# Mutating a minibinder against a cold shock domain-containing protein

The target is a cold shock domain-containing protein from Lachnospiraceae, or possibly one domain of it.

Target sequence: MSSLMDEYLSQDREWGVITRFDTTKGYGFIKSKKDGASYFVHKSQCRSGCPEYGYLVEFSVGINKKTGKEQAENIIVIETPPYRKRYR

Starting binder sequence: SFDEFETFLESVIALLPEVSPEDIGESMRDFARELKAAGEWSEEYQALFDAKWAEYEAAAAALQ

A model of the two together, with the target as the first chain:
Amino acid sequence: MSSLMDEYLSQDREWGVITRFDTTKGYGFIKSKKDGASYFVHKSQCRSGCPEYGYLVEFSVGINKKTGKEQAENIIVIETPPYRKRYR
Amino acid sequence: SFDEFETFLESVIALLPEVSPEDIGESMRDFARELKAAGEWSEEYQALFDAKWAEYEAAAAALQ
């Protein structure tokens, strides 16, 4: 907990909503509430469970060293949607 | 959006070799199919897809 807290404190955090996530392949997108930008997310960066469409998450923006593109890092699920149909 | 598609393609290719080439290729085609169904496909989307597909094939071949 302490090392995770230190990591979070060393990064700017922002909130976003999961707009796409393939649970079988383990990646998708978060749309930031700060600026509306979409950020790639991989399951290896998810810290508090498996994200799904519509979840509110907290994350940091980092740079993928292979692509030079921004991506979402250290994702924490904040809230699931208040209303959601299970399979529709 | 075009920028979202570009970022997706680059990001999934960068998951090699952790994600198999087969899964990467399937994901690229699946997203392209979704964009076509949503009416967002155009010549510029096709050109981007073709360029990134070639990039993916080269990256996958380098793993062999």
């Amino acid at each position: 907990m302490s090392s995770l807290m230190d990591e979070y404190l060393s990064q700017d955090r922002e909130w976003g909503v999961i707009t796409r996530f393939d649970t079988t392949k383990g990646y998708g997108f978060i749309k930031s509430k700060k600026d509306g930008a979409s950020y790639f997310v991989h399951k290896s960066q998810c810290r508090s469970g498996c994200p799904e469409y519509g979840y509110l998450v907290e994350f940091s923006v980092g740079i993928n060293k292979k692509t030079g593109k921004e991506q979402a890092e250290n994702i924490i699920v904040i809230e699931t949607p208040p209303y959601r149909k299970r399979y529709r | 959006s075009f920028d979202e598609f570009e970022t997706f393609l680059e990001s999934v290719i960068a998951l090699l070799p952790e994600v198999s080439p087969e899964d990467i290729g399937e994901s690229m085609r699946d997203f392209a199919r979704e964009l076509k169904a949503a009416g967002e496909w155009s010549e510029e989307y096709q050109a981007l897809f073709d360029a990134k597909w070639a990039e993916y094939e080269a990256a996958a071949a380098a793993l062999q």

All structures here, and every shift in binding for better or worse, are computed predictions that no experiment has checked.

Mutant 1. With p.Thr7Leu in the binder's first helix, predicted binding is essentially unchanged from the starting design, which serves as the reference. Threonine only grazes target Phe29, whereas leucine packs against the ring. A hydrophobic side chain is a natural partner for phenylalanine, but the added contact brings no evident benefit, and the mutation is not kept.

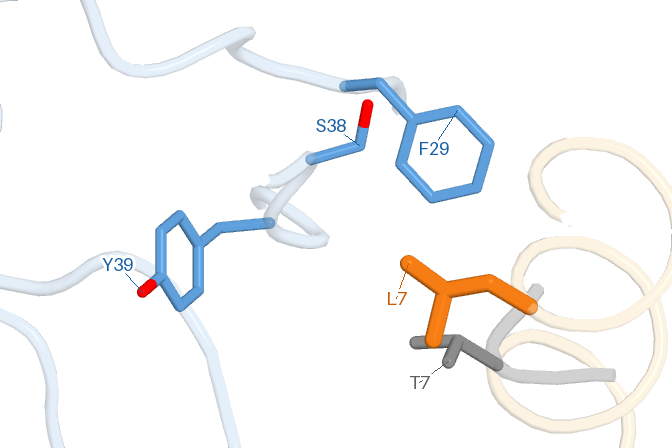
The p.Thr7Leu site with target Phe29, Ser38 and Tyr39; in close-ups the old side chain is gray, the new one orange and target residues blue. These views use one predicted model apiece and draw its polar contacts as dashes; the text goes by what most predictions agree on, which may be fewer bonds.

Mutant 2. The first-helix mutation p.Leu15Trp is expected to give a weaker binder. Leucine rests against target Tyr27, Phe40 and His42, an aromatic patch on the target's strands. With tryptophan, the binder cannot be placed reliably, so its new contacts are unknown. The indole may simply be too large for the space that leucine fills. The reference stands.

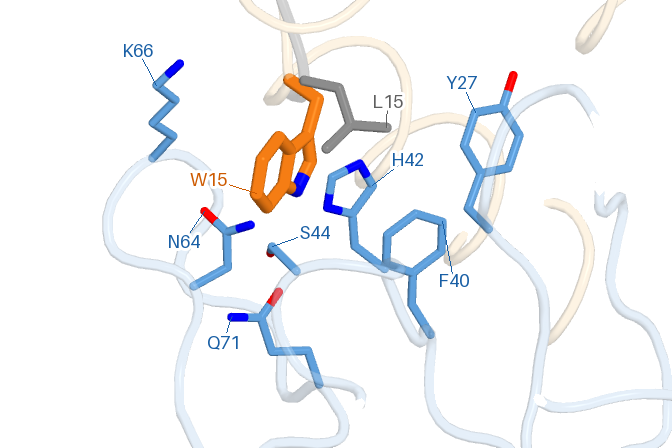
The p.Leu15Trp mutant laid onto the reference pose, near target Tyr27, Phe40 and His42.

Mutant 3. Combining p.Glu4Leu and p.Ser11Asn in the first helix with p.Val19Asp in the following loop improves the modelled interface. Glu4 lay against target Phe29 and Ser38; leucine keeps only Phe29, whose nonpolar ring plausibly suits it better. Asn11 packs against target Phe40 as serine did. Position 19 trades a faint touch on target His42 for one on target Tyr27, and binder Leu15 loses its packing on target Phe40. No single mutation can be credited, and all three enter the new reference.

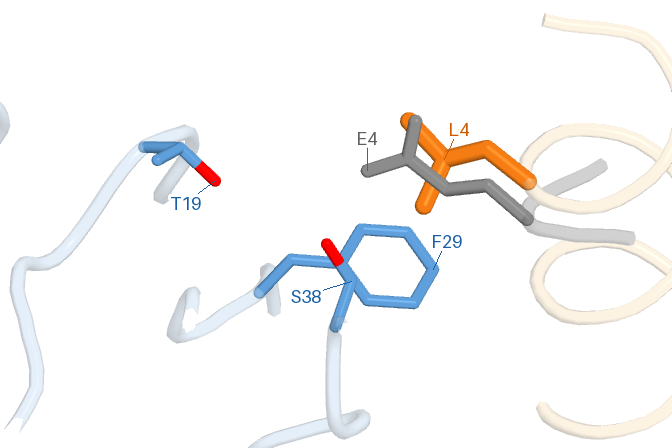
The p.Glu4Leu site with target Thr19, Phe29 and Ser38.

Mutant 4. A design carrying p.Ala14Gly and p.Pro17Asp in the first helix and p.Ile24Ala in the second is expected to be a stronger binder. Asp17 forms a salt bridge with target Lys66, a loop residue that proline hardly reached, although the backbone hydrogen bonds from binder positions 14 and 16 to that lysine disappear. Gly14 brushes target Thr67, and Ala24 brushes target Tyr27 where isoleucine had no lasting contact. Elsewhere, binder Phe8 and Leu15 gain packing on target Phe40. Target Tyr27 gains a hydrogen bond with binder Asp19, while losing one with binder Ser27 and its packing with binder Leu15. The benefit could come from the charge pair, this wider resettling or both. All three mutations are carried forward.

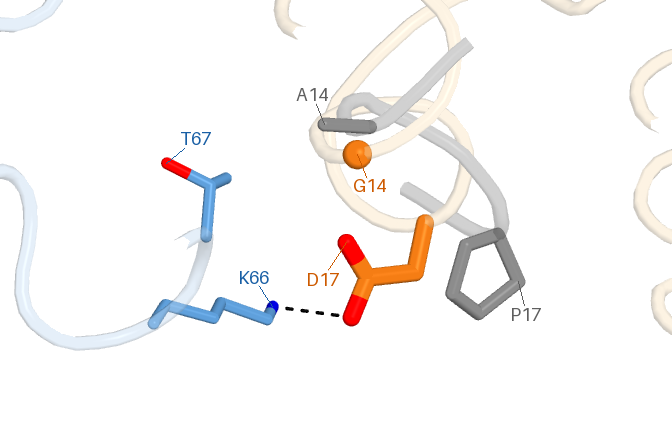
The p.Ala14Gly and p.Pro17Asp sites with target Lys66 and Thr67.

Mutant 5. The modelled interface improves with p.Thr7Asp in the first helix. In the current reference, threonine has no consistent partner, whereas aspartate forms a salt bridge with target Lys69. Because this mutation comes alone, the charge pair is a likely explanation. Leucine here made no difference in the starting design, which suggests that the position has more to gain from charge than from nonpolar packing. Asp7 joins the reference.

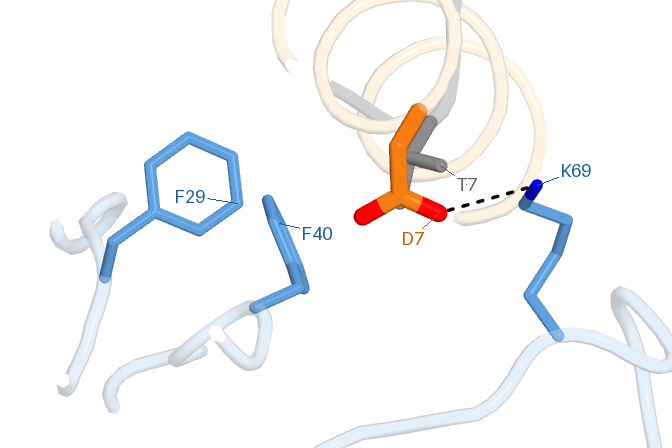
The p.Thr7Asp site with target Phe29, Phe40 and Lys69.

Mutant 6. Together, p.Leu4Glu and p.Val12Gly in the first helix and p.Ser27Gly in the second are expected to make a much weaker binder. In the reference, Leu4 covers target Phe29, Val12 meets target Tyr27 and Phe40, and Ser27 leans on the same tyrosine. No dependable arrangement emerges for the mutant. Glycine removes side-chain packing and tends to loosen helices, and Glu4 was tolerated in the starting design, so the glycines are the likelier culprits. None of these mutations is kept.

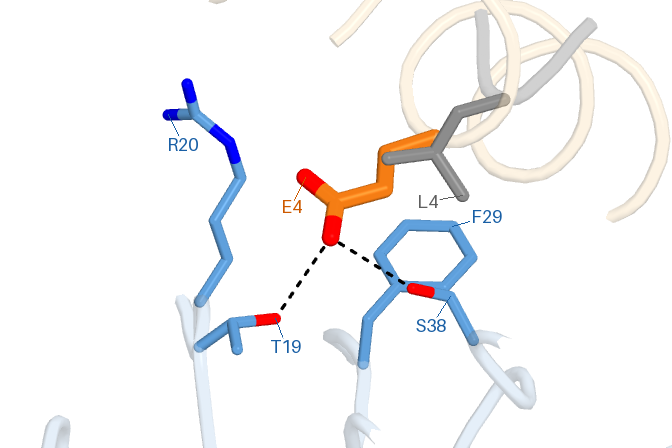
The p.Leu4Glu site with target Thr19, Arg20, Phe29 and Ser38.

Mutant 7. With the loop mutation p.Asp19Gln, the modelled interface deteriorates sharply. By now Asp19 packs against and hydrogen-bonds to target Tyr27 and His42, and forms a salt bridge with target Lys43. Glutamine leaves the binder's position uncertain. It can still make hydrogen bonds, but it is longer and neutral, so the site appears to depend on aspartate's charge, its short reach or both. Asp19 stays.

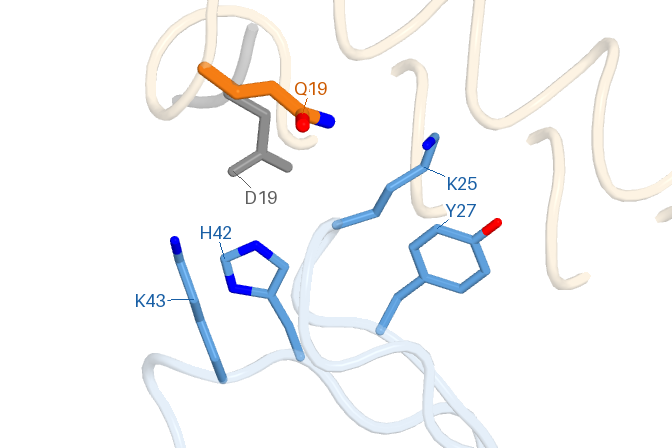
The p.Asp19Gln site with target Lys25, Tyr27, His42 and Lys43.

Mutant 8. The combination of p.Leu15Ser in the first helix with p.Ser27Gln and p.Glu34Gln in the second is expected to be a far weaker binder. Previously, Leu15 packed against target Phe40 and His42, Ser27 sat against target Tyr27, and Glu34 paired with target Arg20. The new contacts cannot be assigned with confidence. Lost nonpolar surface, crowding at the tyrosine and a neutralized charge could each contribute. The reference is unchanged.

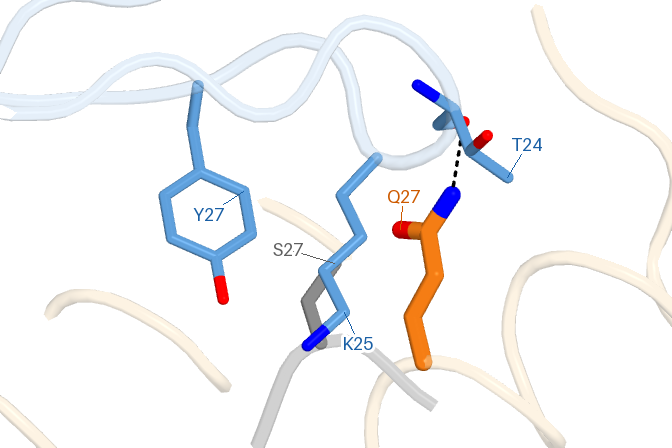
The p.Ser27Gln site with target Thr24, Lys25 and Tyr27.

Mutant 9. When p.Gly14Trp in the first helix accompanies p.Ser27Asp and p.Phe31Arg in the second, the modelled interface deteriorates greatly. Gly14 only skimmed target Lys66 and Thr67, Ser27 contacted target Tyr27, and Phe31 lay against target Arg20 and Phe29. The mutant has no well-defined binding position. Tryptophan may crowd the target's loop, aspartate puts a charge by the tyrosine ring, and arginine may be repelled by target Arg20, but these effects cannot be separated. All three are dropped.

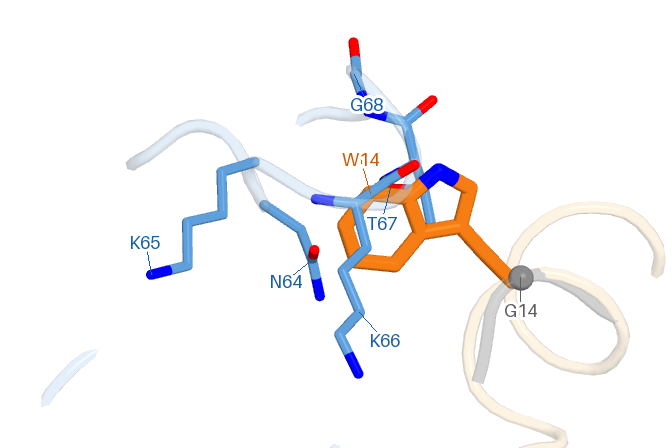
The p.Gly14Trp site, with the mutant laid onto the reference pose, beside target residues Asn64 to Gly68.

Mutant 10. The first-helix mutation p.Val12Ile is expected to produce a much weaker binder. Isoleucine packs against target Tyr27 and Phe40 just as valine does, so the contacts do not explain the loss. One possibility is a fit too snug for an extra methylene group. A chemically conservative mutation can evidently be costly within an interface, and the reference keeps valine.

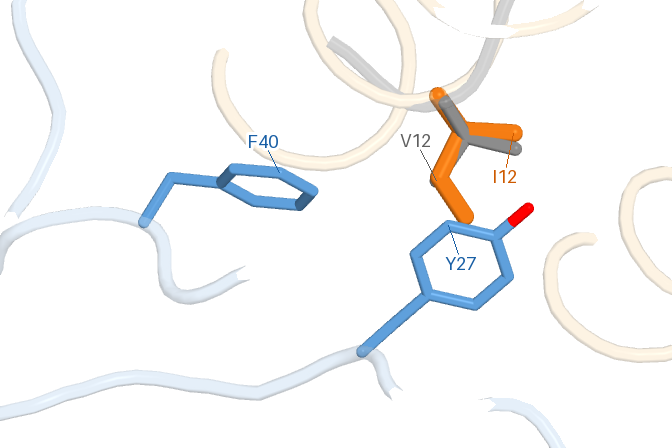
The p.Val12Ile site with target Tyr27 and Phe40.

Mutant 11. After p.Glu18Gln, at the end of the first helix, the modelled interface is about as good as before. Glutamate's salt bridge with target Lys66 gives way to a glancing contact. Binder Asp17 also pairs with that lysine in the reference, which may make a second negative charge dispensable. The mutation is not adopted.

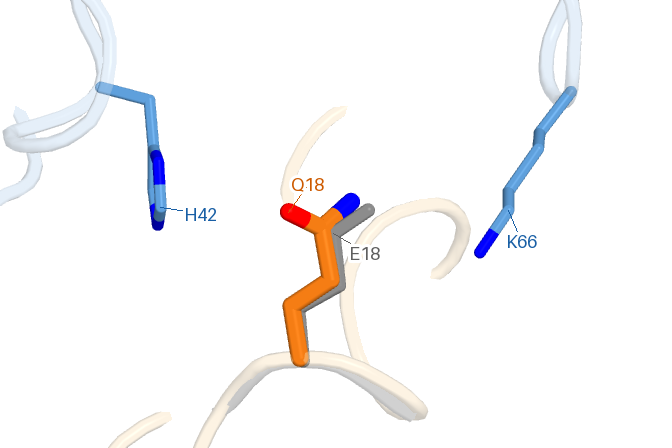
The p.Glu18Gln site with target His42 and Lys66.

Mutant 12. Introducing p.Leu15Gln into the first helix makes the modelled interface deteriorate. Glutamine preserves leucine's contact with target His42 but loses the one with target Phe40, probably because a polar amide is a poorer match for that ring. Taken with the tryptophan result, this suggests that position 15 needs both nonpolar character and moderate size. Leucine remains.

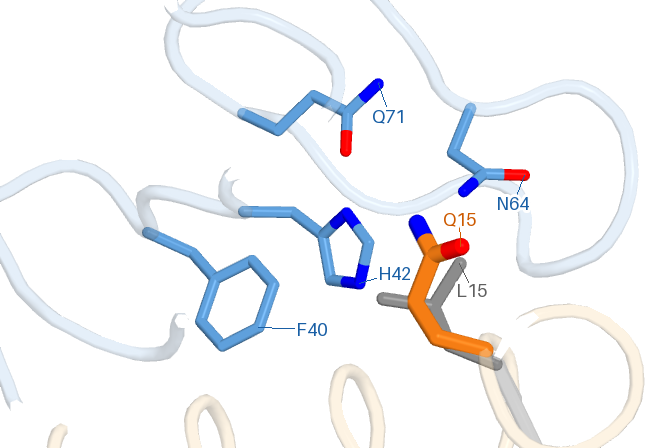
The p.Leu15Gln site with target Phe40, His42, Asn64 and Gln71.

Mutant 13. The third-helix mutation p.Ala60Val leaves predicted binding about where it was. Neither alanine nor valine makes a persistent contact with the target, so the added nonpolar bulk apparently has nothing to engage across the interface. The reference retains alanine.

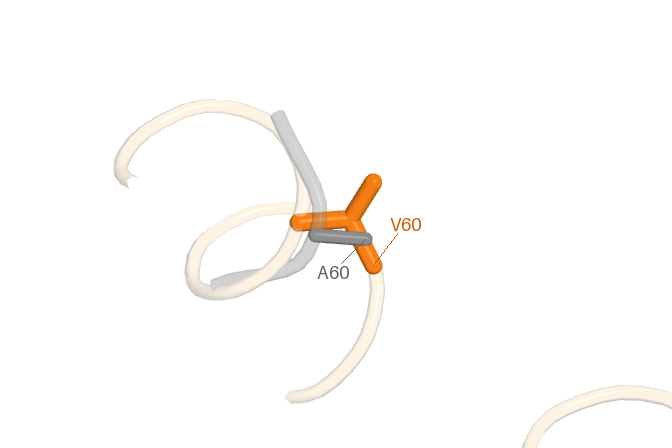
The p.Ala60Val site, with no target residue close enough to draw.

Mutant 14. With p.Phe8Pro in the first helix, p.Asp19Ala in the loop and p.Phe31Leu in the second helix, the design is expected to be a far weaker binder. Phe8 had nestled among target Arg20, Tyr27, Phe29 and Phe40, with Phe31 also covering target Arg20 and Phe29. No trustworthy complex is predicted for the mutant. Proline removes a ring and can disrupt a helix, alanine cannot reproduce Asp19's polar bonds, and leucine lacks phenylalanine's flat face. Any of these might matter, and none is retained.

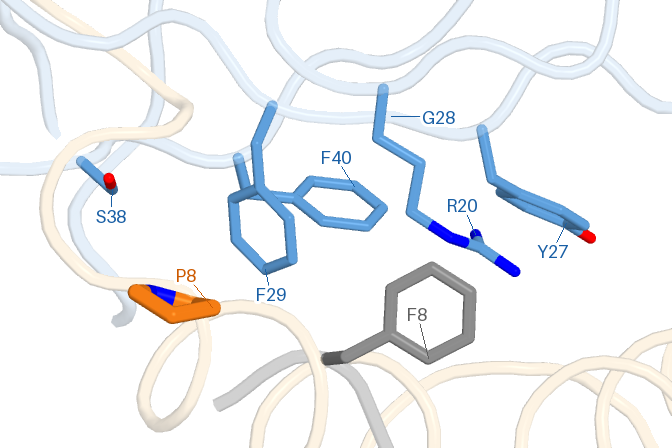
The p.Phe8Pro site, with the mutant laid onto the reference pose, near target Arg20, Tyr27, Phe29 and Phe40.

Mutant 15. Shortening a first-helix side chain through p.Glu18Asp has no appreciable effect on predicted binding. Aspartate keeps the charge but scarcely reaches target Lys66, so the salt bridge is lost. Glutamine also gave up this bridge without a clear penalty, strengthening the inference that it contributes little. The reference keeps Glu18.

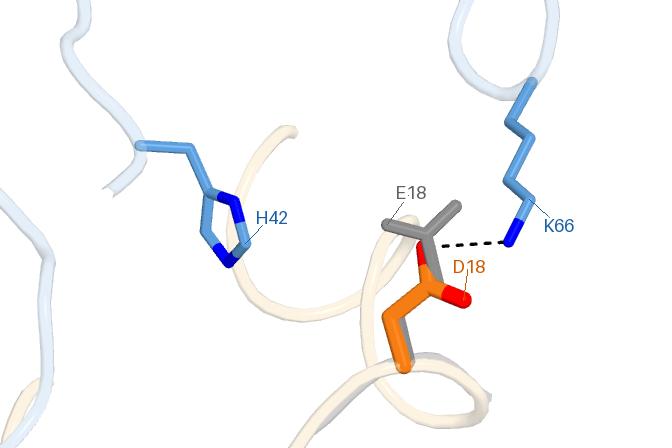
The p.Glu18Asp site with target His42 and Lys66.

Mutant 16. Under p.Val12Tyr in the first helix, p.Asp19Phe in the loop and p.Ala24Asp in the second helix, the modelled interface deteriorates severely. All three original residues lay by target Tyr27: Val12 packed against it, Asp19 hydrogen-bonded to it and Ala24 just touched it. Where their replacements sit is unclear. Tyrosine probably overfills a site that did not tolerate isoleucine, and phenylalanine lacks the loop's carboxylate, while the role of Asp24 cannot be judged. The reference holds.

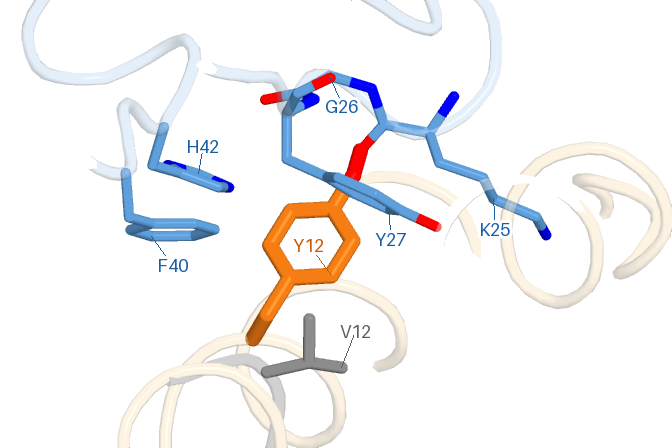
The p.Val12Tyr site near target Tyr27, Phe40 and His42.

Mutant 17. The first-helix mutations p.Leu4Thr and p.Phe8Gln, joined by p.Asp19Trp in the loop, are expected to yield a much weaker binder. Leu4 and Phe8 both presented nonpolar surface to target Phe29, and their replacements are more polar. Tryptophan makes the opposite exchange, putting a bulky ring where a small acid met target Tyr27, His42 and Lys43. Both regions may be mismatched, though the predicted complex is too uncertain to show how. The set is discarded.

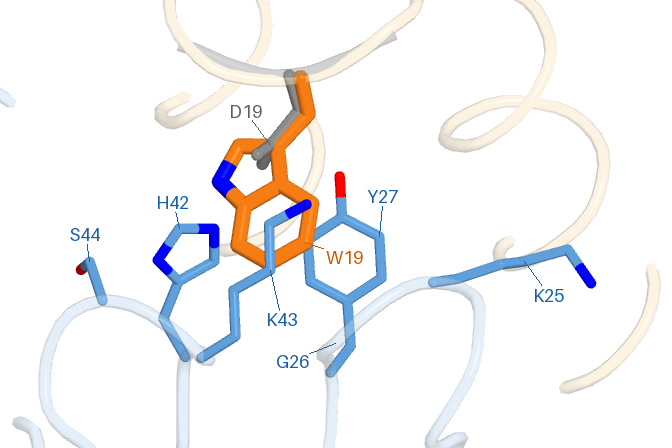
The p.Asp19Trp site, with the mutant laid onto the reference pose, near target Tyr27, His42 and Lys43.

Mutant 18. Adding p.Phe8Gly and p.Leu15Tyr to the first helix and p.Phe31Asp to the second causes the modelled interface to deteriorate steeply. The binder loses the rings that covered target Arg20 and Phe29, along with the leucine against target Phe40 and His42, and finds no convincing placement. Aspartate could in principle pair with the arginine, but that possibility does not rescue this combination. Tyrosine, like tryptophan, may be oversized at position 15. Nothing is carried forward.

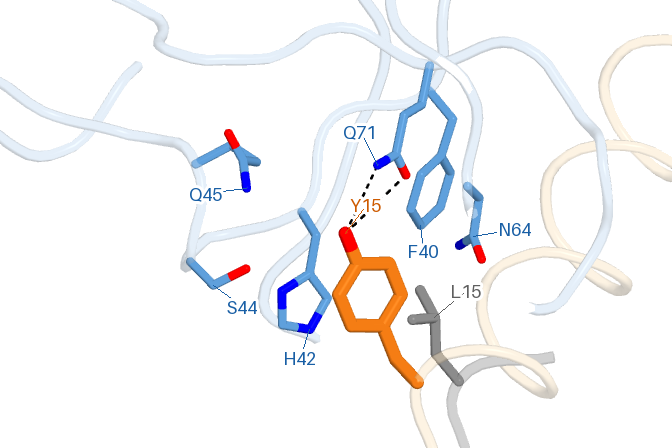
The p.Leu15Tyr site near target Phe40, His42, Asn64 and Gln71.

Mutant 19. With p.Ala59Lys in the third helix, the design is expected to be a stronger binder. Neither residue maintains contact with the target, although binder Leu15 gains packing against target Thr67. The contacts do not explain how the mutation would cause this; an indirect effect on the binder's helices is only a possibility. Lys59 is kept.

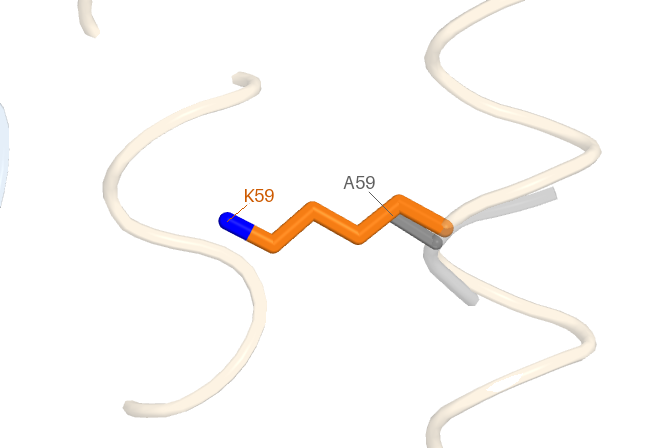
The p.Ala59Lys site, with no target residue close enough to draw.

Mutant 19 is the best design overall and is expected to be a much stronger binder than the starting design, with a confidently predicted interface. It carries p.Glu4Leu, p.Thr7Asp, p.Ser11Asn, p.Ala14Gly, p.Pro17Asp, p.Val19Asp, p.Ile24Ala and p.Ala59Lys.

Final binder sequence: SFDLFEDFLENVIGLLDEDSPEDAGESMRDFARELKAAGEWSEEYQALFDAKWAEYEAKAAALQ

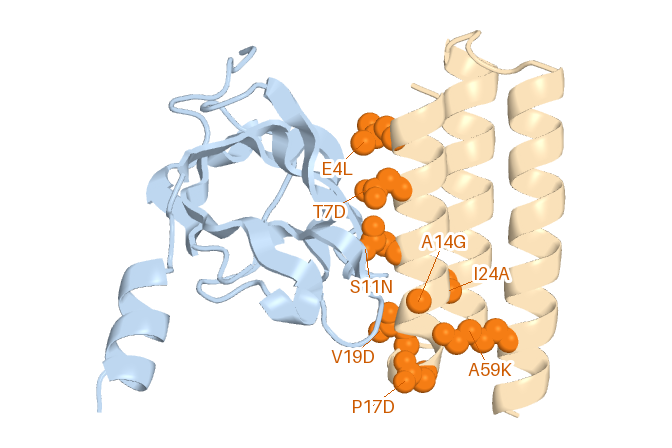
The whole final complex, with the target pale blue, the binder pale orange and side chains that differ from the start as orange spheres.

The predictions favor a binder that covers target Tyr27, Phe29, Phe40 and His42 with closely fitting nonpolar side chains. Single mutations support valine at binder position 12 and leucine at position 15. Binder Phe8 and Phe31 supply aromatic packing that extends to target Arg20, with Leu4 and a small Ser27 alongside, though these positions were changed only in combinations.

Around this patch, the predictions favor acidic side chains facing the target's polar and basic residues. The clearest cases are binder Asp19, hydrogen-bonded to target Tyr27 and His42, and binder Asp7, paired with target Lys69. Binder Asp17 pairs with target Lys66 and arrived in a favorable combination. Further salt bridges, never tested alone, join binder Glu10 to target Lys69, binder Glu26 and Asp30 to target Lys25, and binder Glu34 to target Arg20. Such bridges need not all matter, since the one from binder Glu18 appears dispensable. Away from the interface, binder Lys59 is favored for reasons that remain unclear.

The predictions argue against enlarging binder position 12, making position 15 bulky or polar, and replacing Asp19. They also disfavor combinations that strip away the binder's interface phenylalanines or put glycine or proline where its helices pack against the target's aromatic rings.